# A nanobody against the cell division protein ZapA

The starting design is a nanobody that lies across a helical surface of ZapA, a cell division protein, here from the Bacteroidota/Chlorobiota group. All structures and outcomes are computed, so read every effect on binding as a prediction.

Target sequence: MQTITVQIHGSEYKLRGDDTTRIQEAAGIINEQMRFISSKAPTQPPATIAVLAALNTAELLIGEQERSRTELQDCARRLDGMAASIHELLEME

Starting nanobody: EVQLVESGGGLVQAGGSLRLSCVASGITSGLGWMAWYRQPPGNERDWVATILDGVLAYADSVKGRFTVSRDNAKNTLYLQMNSLEPEDTATYYCWDRGRDIWGQGTLVTVSS

Here is the predicted structure of the unmutated complex.
Amino acid sequence: MQTITVQIHGSEYKLRGDDTTRIQEAAGIINEQMRFISSKAPTQPPATIAVLAALNTAELLIGEQERSRTELQDCARRLDGMAASIHELLEME
Amino acid sequence: EVQLVESGGGLVQAGGSLRLSCVASGITSGLGWMAWYRQPPGNERDWVATILDGVLAYADSVKGRFTVSRDNAKNTLYLQMNSLEPEDTATYYCWDRGRDIWGQGTLVTVSS
């Protein structure tokens, strides 16, 4: 367990974790989200910008989870189609 | 199965440029949450850049010099590396974070 310091939206945070480079990546993603929201709503308090960044990041995660689910469903449909074709051939006798 | 293959590495002089490619095969839903990591000789793997939908994030050490992009029609992720420094010498890996699959890596050597 290591302690790493990251800068997020102008503030310094000390975080503990085993995978410090993954923590740096997560901080980078949050920073970019906060920068984007701040550019669109510059008068919002930092806490509001942070909440909006968290919501946007969660929405992106949900989208990635749906992508994975849809891909597995498409693969299952193709396999079912192959099995049905084989079954149909075997029943013709 | 999904496979990632990096290419474009090589030997380059300091100040030079390289473009790395990561071609994904066996995917049906396109590139999603992707990242570039690098492992310098004798060191741990470090984060370089991430693309997640329209979000582009970079490690501080490469900001302004490196650019990540993708071509969804070709299922290819790119890393444009400019103003290369000897400290950029590493094996560069692409990572499909959503599927948790790594490529084999491509070696970049920057000479002084």
């Amino acid at each position: 367990m290591q302690t790493i310091t990251v800068q997020i939206h102008g503030s310094e945070y000390k975080l503990r974790g085993d995978d410090t480079t993954r923590i740096q990546e997560a901080a980078g993603i949050i920073n970019e989200q906060m920068r984007f929201i701040s550019s669109k709503a510059p008068t919002q308090p930092p806490a509001t910008i942070a909440v909006l960044a968290a919501l946007n990041t969660a929405e992106l995660l949900i989208g990635e989870q749906e992508r994975s689910r849809t891909e597995l469903q498409d693969c299952a449909r193709r396999l079912d189609g192959m099995a049905a074709s084989i079954h149909e051939l075997l029943e013709m006798e | 199965e999904v496979q990632l293959v990096e290419s474009g590495g090589g030997l380059v002089q300091a100040g030079g440029s390289l473009r790395l490619s990561c071609v994904a095969s066996g995917i049906t839903s396109g590139l999603g949450w992707m990242a570039w990591y690098r492992q310098p000789p004798g060191n741990e793997r470090d984060w370089v850049a991430t693309i997640l939908d329209g979000v582009l994030a970079y490690a501080d050490s490469v900001k302004g010099r490196f650019t990540v992009s993708r071509d969804n029609a070709k299922n290819t992720l790119y890393l444009q590396m400019n103003s290369l420094e000897p400290e950029d010498t590493a094996t560069y890996y692409c990572w499909d974070r959503g599927r948790d699959i790594w490529g084999q890596g491509t070696l970049v050597t920057v000479s002084s």

Numbering runs sequentially along each chain, with no antibody scheme. The binder's CDR1 loop lies against the target's Glu64, Arg67 and Glu71, while CDR2 covers a stretch including Gly28, Ile29, Gln33 and Leu60. The binder's Tyr37, Thr50 and Arg97 converge on the target's Glu25, with framework residue Trp47 alongside, and its Arg99 forms a salt bridge with the target's Glu71.

Each trial is compared with the parent sequence, meaning the best design up to that point.

## The base of CDR2 and the CDR1 and CDR3 loops

Does changing the binder's Thr50 to Ile strengthen binding? No, predicted binding gets much weaker. Thr50, at the base of CDR2, hydrogen-bonds to the target's Glu25 and rests against it and Ile29. Isoleucine is similarly branched but larger and has no hydroxyl, so it probably crowds a carboxylate it cannot bond to. The variant cannot be placed reliably on the target.

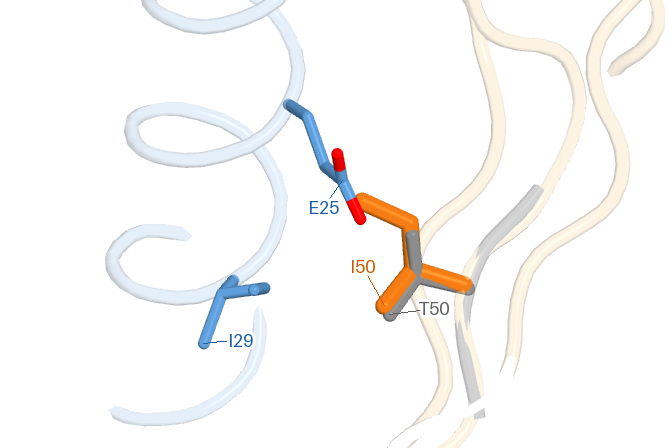
Thr50 to Ile is overlaid on the parent pose near the target's Glu25 and Ile29, with the old side chain gray, the new one orange and target residues blue. Here and below, any dashes link polar atoms that lie close in one sampled model; the text goes by what most predictions agree on, which may be fewer bonds.

What happens to affinity when the binder's Ser29 changes to Asp and Gly98 to His? Predicted affinity falls, and the pose becomes uncertain. Ser29 in CDR1 hydrogen-bonds to the target's Glu71 and, through its backbone, to Arg67, while Gly98 in CDR3 only grazes Ser68. Aspartate could be repelled by Glu71, or histidine could be too bulky, but the trial cannot separate the two.

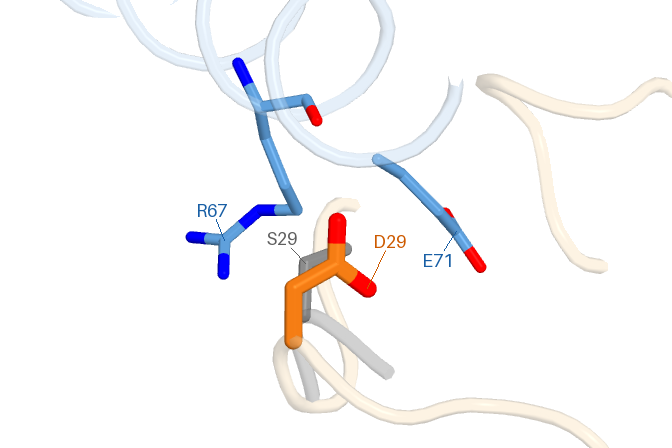
Ser29 to Asp is overlaid on the parent pose near the target's Arg67 and Glu71.

Is it true that changing the binder's Leu31 to Tyr gives poorer binding than the parent sequence? Yes, it is predicted to, and no dependable pose emerges. Leu31 in CDR1 only brushes the target's Arg67, so the old contacts do little to explain the loss. The larger ring may disturb the loop.

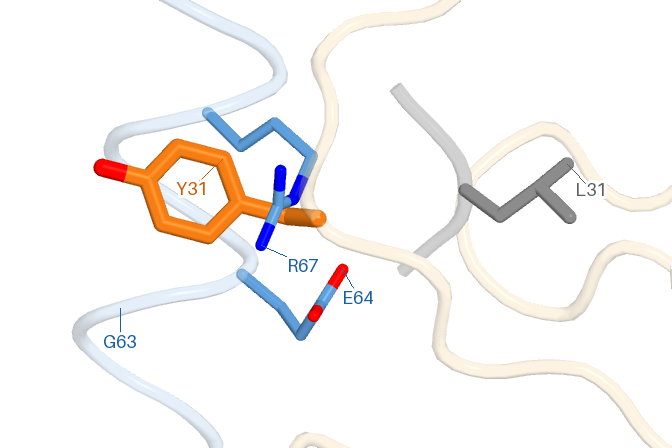
Leu31 to Tyr is overlaid on the parent pose near the target's Gly63, Glu64 and Arg67.

Would changing the binder's Arg97 to Ser compromise its hold? Yes, severely, according to the prediction, which no longer settles on a pose. Arg97 in CDR3 lies against the target's Glu25 and forms a salt bridge with it, although it also comes near the like-charged Arg22. Serine is short and neutral, and losing the bridge seems to cost more than easing that repulsion returns.

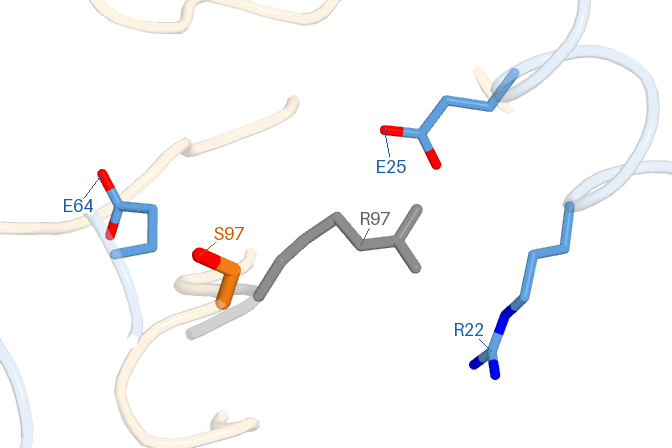
Arg97 to Ser is overlaid on the parent pose near the target's Arg22, Glu25 and Glu64.

How does changing the binder's Gly32 to Tyr alter the interaction? The modelled interaction is greatly diminished, leaving the placement in doubt. Gly32 in CDR1 makes only glancing contact with the target's Glu64 and Arg67. There may be no room for a ring, or the loop may need a backbone shape that glycine adopts most easily.

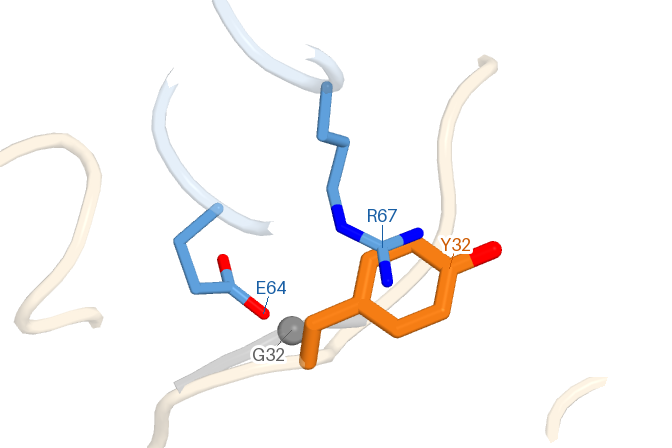
Gly32 to Tyr is overlaid on the parent pose near the target's Glu64 and Arg67.

## CDR2 and its surroundings

Does changing the binder's Val55 to His strengthen binding? Yes, it strengthens predicted binding, and this variant becomes the parent sequence. Valine in CDR2 simply rests against the target's Gln33, whereas histidine hydrogen-bonds to Glu32 and lies against both Glu32 and Phe36. A polar ring seems well suited to an acid beside an aromatic residue. The gain comes even though the binder's Thr28 and Trp33 lose their backbone hydrogen bonds to the target, and Trp33 leaves the target's Ile29.

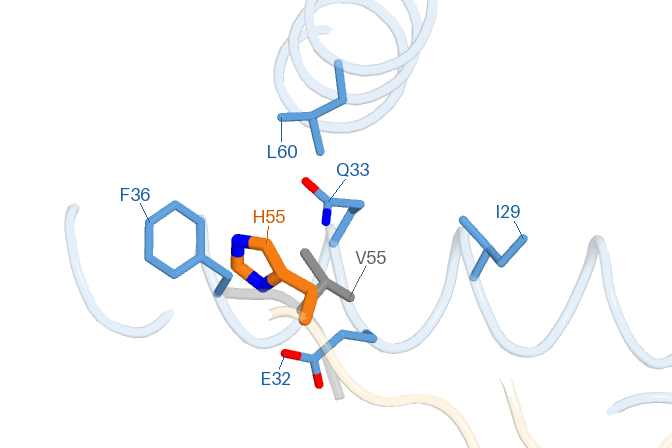
Val55 to His is shown with the target's Glu32, Gln33 and Phe36.

What happens to affinity when the binder's Leu52 changes to Ile and Arg99 to Glu? Predicted affinity falls sharply, with no trustworthy pose. Leu52 in CDR2 touches the target's Leu60, and isoleucine's earlier branch could alter that fit. Glutamate at 99 replaces the salt-bridge partner of the target's Glu71 with a like charge. That reversal is the likelier culprit, but the substitutions are not tested apart.

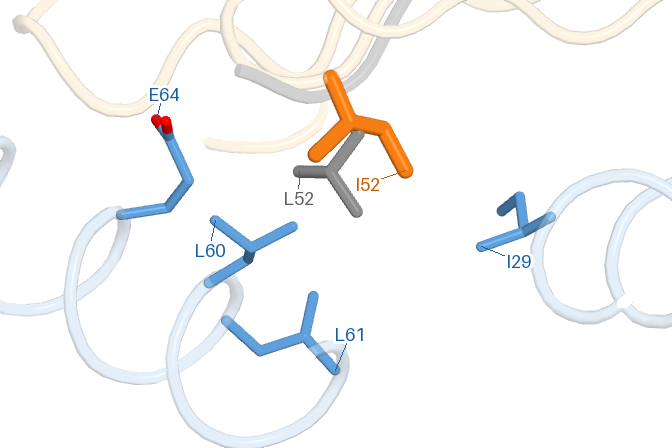
Leu52 to Ile is overlaid on the parent pose near the target's Ile29, Leu60, Leu61 and Glu64.

Is it true that changing the binder's Ala57 to Gly weakens binding? Yes, predicted binding is far poorer, and the pose is unresolved. The methyl group of Ala57 in CDR2 sits against the target's Gly28, where the lack of a side chain lets the helix come close. Removing the methyl probably leaves a gap and makes the binder's backbone more flexible.

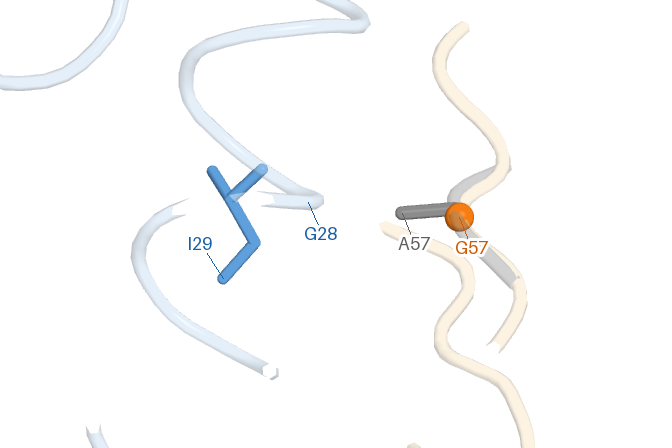
Ala57 to Gly is overlaid on the parent pose near the target's Gly28 and Ile29.

Would changing the binder's Thr50 to Gln compromise its hold? Yes, the predicted hold is much weaker, and the variant finds no convincing position. Glutamine can donate hydrogen bonds, but it is longer than the threonine that fits against the target's Glu25 and Ile29. Taken with the isoleucine result, this suggests that the site needs a compact side chain and that polarity alone is not enough.

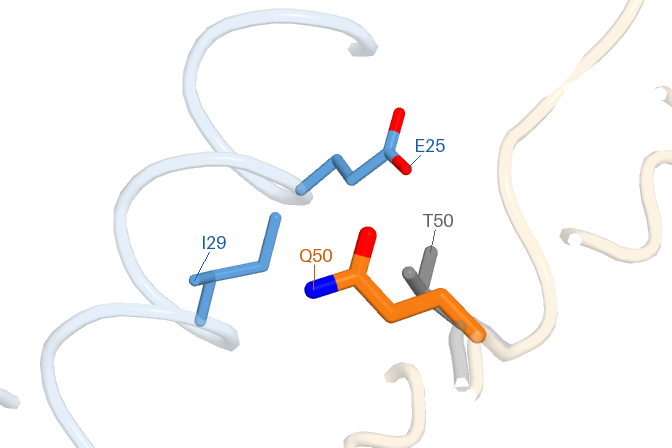
Thr50 to Gln is overlaid on the parent pose near the target's Glu25 and Ile29.

## Positions across the three loops

How does changing the binder's Gly98 to Ser alter the interaction? It leaves the predicted strength about the same, so glycine stays. Glycine only skims the target's Ser68, while serine hydrogen-bonds to Glu64 and Arg67. These charged residues also interact well with water, which may be why new bonds to them bring no net gain.

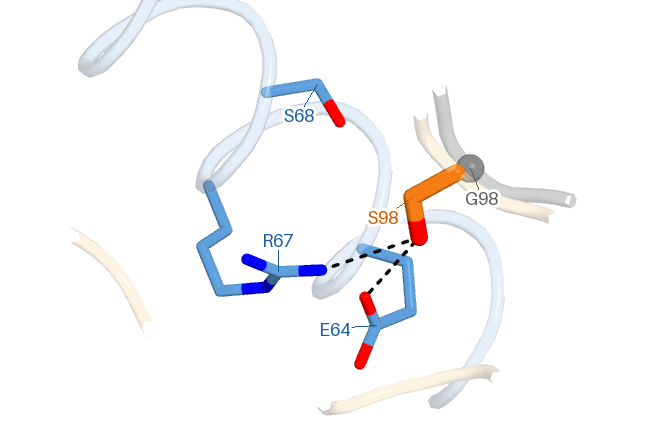
Gly98 to Ser is shown with the target's Glu64, Arg67 and Ser68.

Does changing the binder's Gly26 to Thr and Ala57 to Lys strengthen binding? No, predicted binding gets much weaker, and the pose is unreliable. Gly26 in CDR1 has no lasting contact with the target, though replacing it could reshape the loop. Lysine at 57 puts a long, charged chain where a methyl meets the target's Gly28. Crowding there is plausible, but neither substitution is isolated.

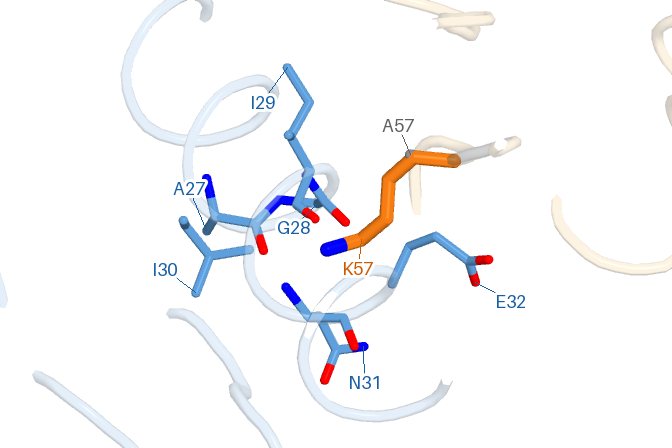
Ala57 to Lys is overlaid on the parent pose near the target's Gly28, Ile29, Asn31 and Glu32.

What happens to affinity when the binder's Thr50 changes to Lys and Ala57 to Leu? Predicted affinity falls steeply, and no clear pose remains. Lysine could in principle pair with the target's Glu25, as threonine's hydroxyl does, but it is much longer. Leucine likewise adds bulk opposite the target's Gly28. Either or both may keep the surfaces apart.

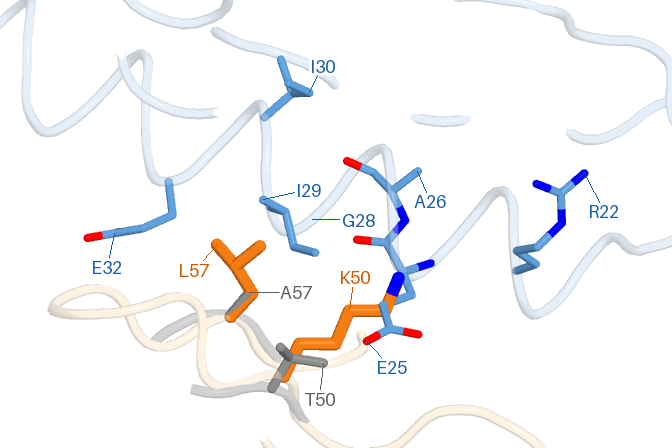
Thr50 to Lys and Ala57 to Leu are overlaid on the parent pose near the target's Glu25, Gly28 and Ile29.

Is it true that changing the binder's Ser29 to Thr weakens binding? No, predicted binding is comparable, and the parent sequence stands. Threonine keeps serine's hydrogen bonds to the target's Arg67 and Glu71, adds a backbone bond to Glu71, and nestles against Thr70 and Glu71. The extra methyl evidently fits, but the added contact brings no clear benefit.

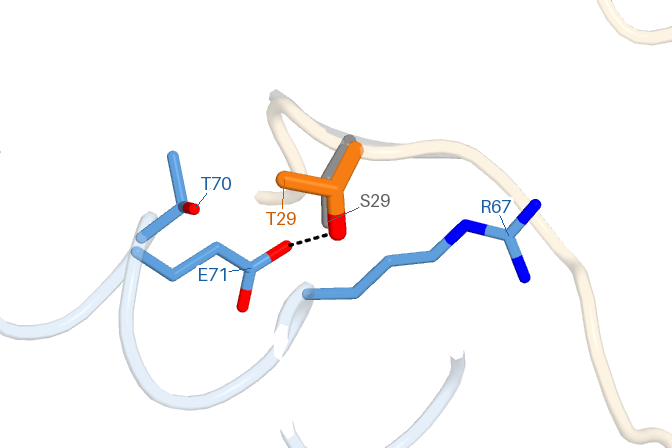
Ser29 to Thr is shown with the target's Arg67, Thr70 and Glu71.

Would changing the binder's Asp53 to Asn compromise its hold? Yes, the predicted loss is large, and the placement becomes doubtful. Asp53 in CDR2 leans on the target's Leu60, which the similarly sized asparagine should also manage, so the contacts do not explain the result. The negative charge may help to shape the loop or act over a longer range.

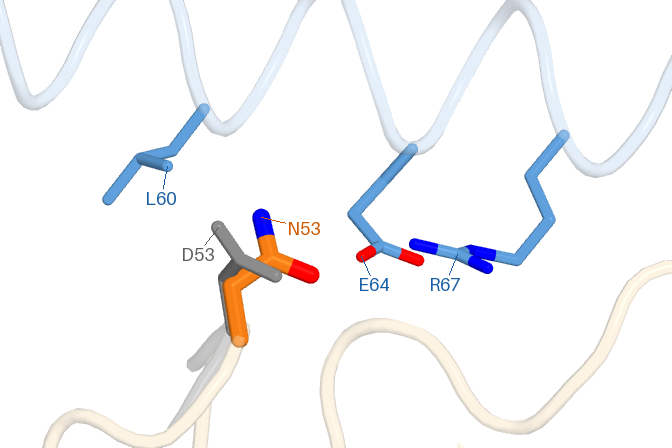
Asp53 to Asn is overlaid on the parent pose near the target's Leu60, Glu64 and Arg67.

## CDR1 and the helix around the target's Glu71

How does changing the binder's Ser29 to Tyr alter the interaction? Its predicted strength is essentially unaltered, and serine is kept. Tyrosine gives up serine's hydrogen bonds to the target's Arg67 and Glu71, lies along Thr70 and Glu71, and reaches Asp74 with a hydrogen bond. The backbones of the binder's Thr28 and Gly98 also gain bonds, to the target's Glu71 and Ser68 respectively. Gains and losses appear to cancel.

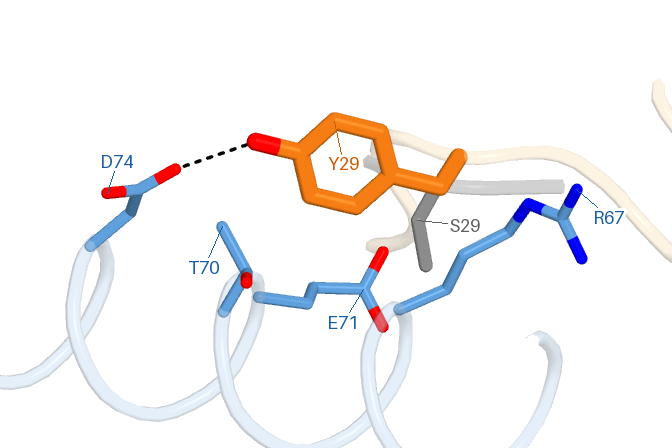
Ser29 to Tyr is shown with the target's Arg67, Thr70, Glu71 and Asp74.

Does changing the binder's Ser29 to Lys strengthen binding? Yes, predicted binding is stronger, and Lys29 joins His55 in the parent sequence. Lysine keeps the backbone bond to the target's Arg67, bonds to Glu71 through its backbone too, runs along Thr70 and forms a salt bridge with Asp74. The binder's Thr28 also gains hydrogen bonds to Glu71. Threonine makes similar nearby contacts and tyrosine reaches Asp74, both without benefit, so the positive charge is probably what matters.

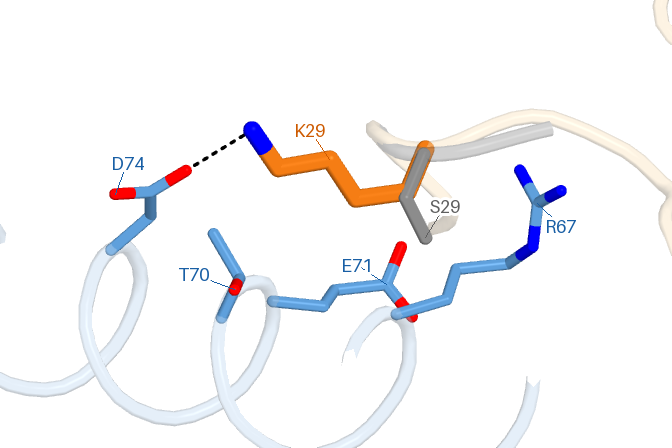
Ser29 to Lys is shown with the target's Arg67, Thr70, Glu71 and Asp74.

## The partners of the target's Glu25, Leu60 and Glu71

What happens to affinity when the binder's Thr28 changes to Arg and Thr50 to Lys? Predicted affinity drops a long way, and the model cannot place the variant with confidence. Thr28 hydrogen-bonds to the target's Glu71, and Thr50 to Glu25. Both replacements offer a complementary charge, but on a much longer side chain. The earlier losses at position 50 cast suspicion on the lysine, though the arginine's share is unknown.

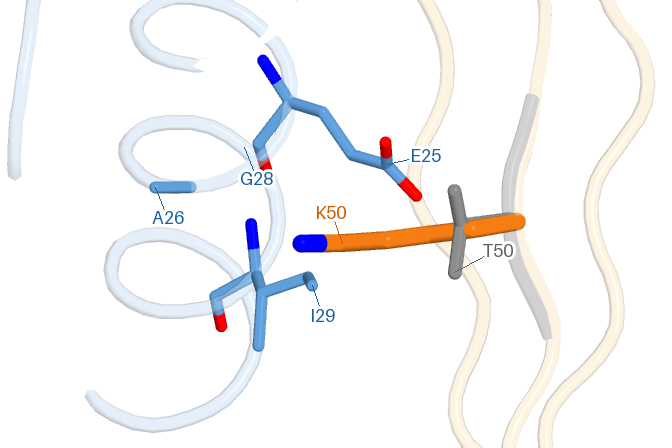
Thr50 to Lys is overlaid on the parent pose near the target's Glu25, Gly28 and Ile29.

Is it true that changing the binder's Leu52 to Tyr and Arg97 to Lys weakens binding? No, the variant is predicted to bind more strongly, and both substitutions enter the parent sequence. Where leucine touches only the target's Leu60, tyrosine spans Ile29, Gln33 and Leu60 and hydrogen-bonds to Gln33 and the backbone of Ile29. Lys97 keeps the salt bridge to the target's Glu25 without arginine's close approach to Arg22. Either could account for the gain.

Nearby, the binder's Trp33 meets the target's Leu60 and regains its backbone bond to Glu64. Less favorably, the binder's Thr50 keeps only its hydrogen bond, and its Asp96 comes near the like-charged Glu64.

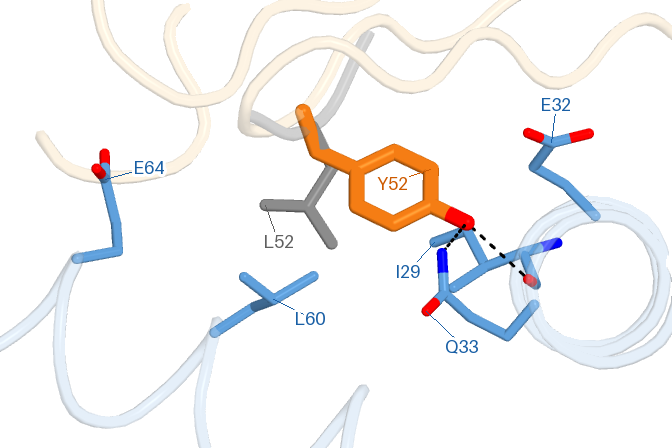
Leu52 to Tyr is shown with the target's Ile29, Gln33 and Leu60.

Would changing the binder's Arg99 to His compromise its hold? Yes, the predicted hold weakens greatly and the pose is uncertain, so arginine stays. Arg99 forms a salt bridge with the target's Glu71 despite lying near Arg67. Histidine is shorter and mostly neutral, so it probably cannot maintain that bridge.

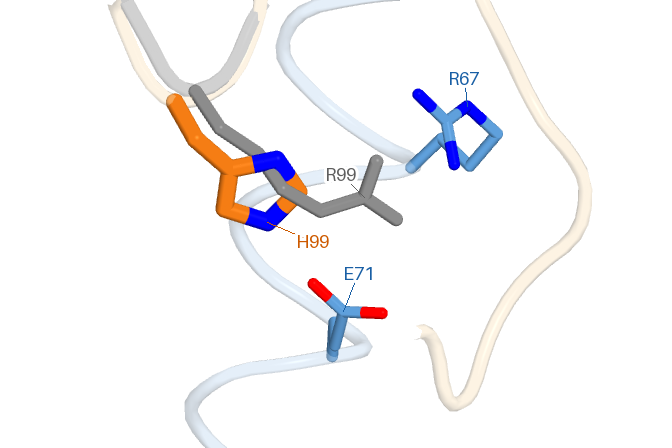
Arg99 to His is overlaid on the parent pose near the target's Arg67 and Glu71.

## What ZapA asks of a binder

The best design overall carries Ser29 to Lys, Leu52 to Tyr, Val55 to His and Arg97 to Lys. It is predicted to bind far better than the starting design, with a confidently modelled interface.

Final nanobody: EVQLVESGGGLVQAGGSLRLSCVASGITKGLGWMAWYRQPPGNERDWVATIYDGHLAYADSVKGRFTVSRDNAKNTLYLQMNSLEPEDTATYYCWDKGRDIWGQGTLVTVSS

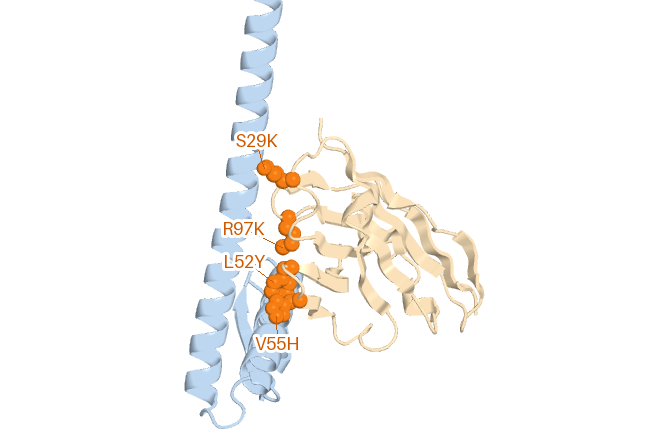
The whole final complex is shown with the target pale blue, the binder pale orange and the side chains that differ from the start as orange spheres.

The predictions favor positive charges on the binder that reach the target's acids: lysine or arginine at 97 for Glu25, arginine at 99 for Glu71, and lysine at 29 for Asp74. They also favor polar rings in CDR2, with histidine at 55 against the target's Glu32 and Phe36 and, on the evidence of a paired substitution, tyrosine at 52 among Ile29, Gln33 and Leu60. The binder's Trp33, Tyr37 and Trp47 supply aromatic contact throughout, though no trial tests them.

Where the surfaces come close, the predictions favor keeping the binder's small residues: threonine at 50 to bond with the target's Glu25, alanine at 57 opposite its Gly28, and glycine at 32. Leu31 and Asp53 are also best retained, for less clear reasons. Avoid enlarging the tight positions, trimming Ala57, or removing the charges at 97 and 99, and do not expect extra hydrogen bonds alone to raise predicted affinity.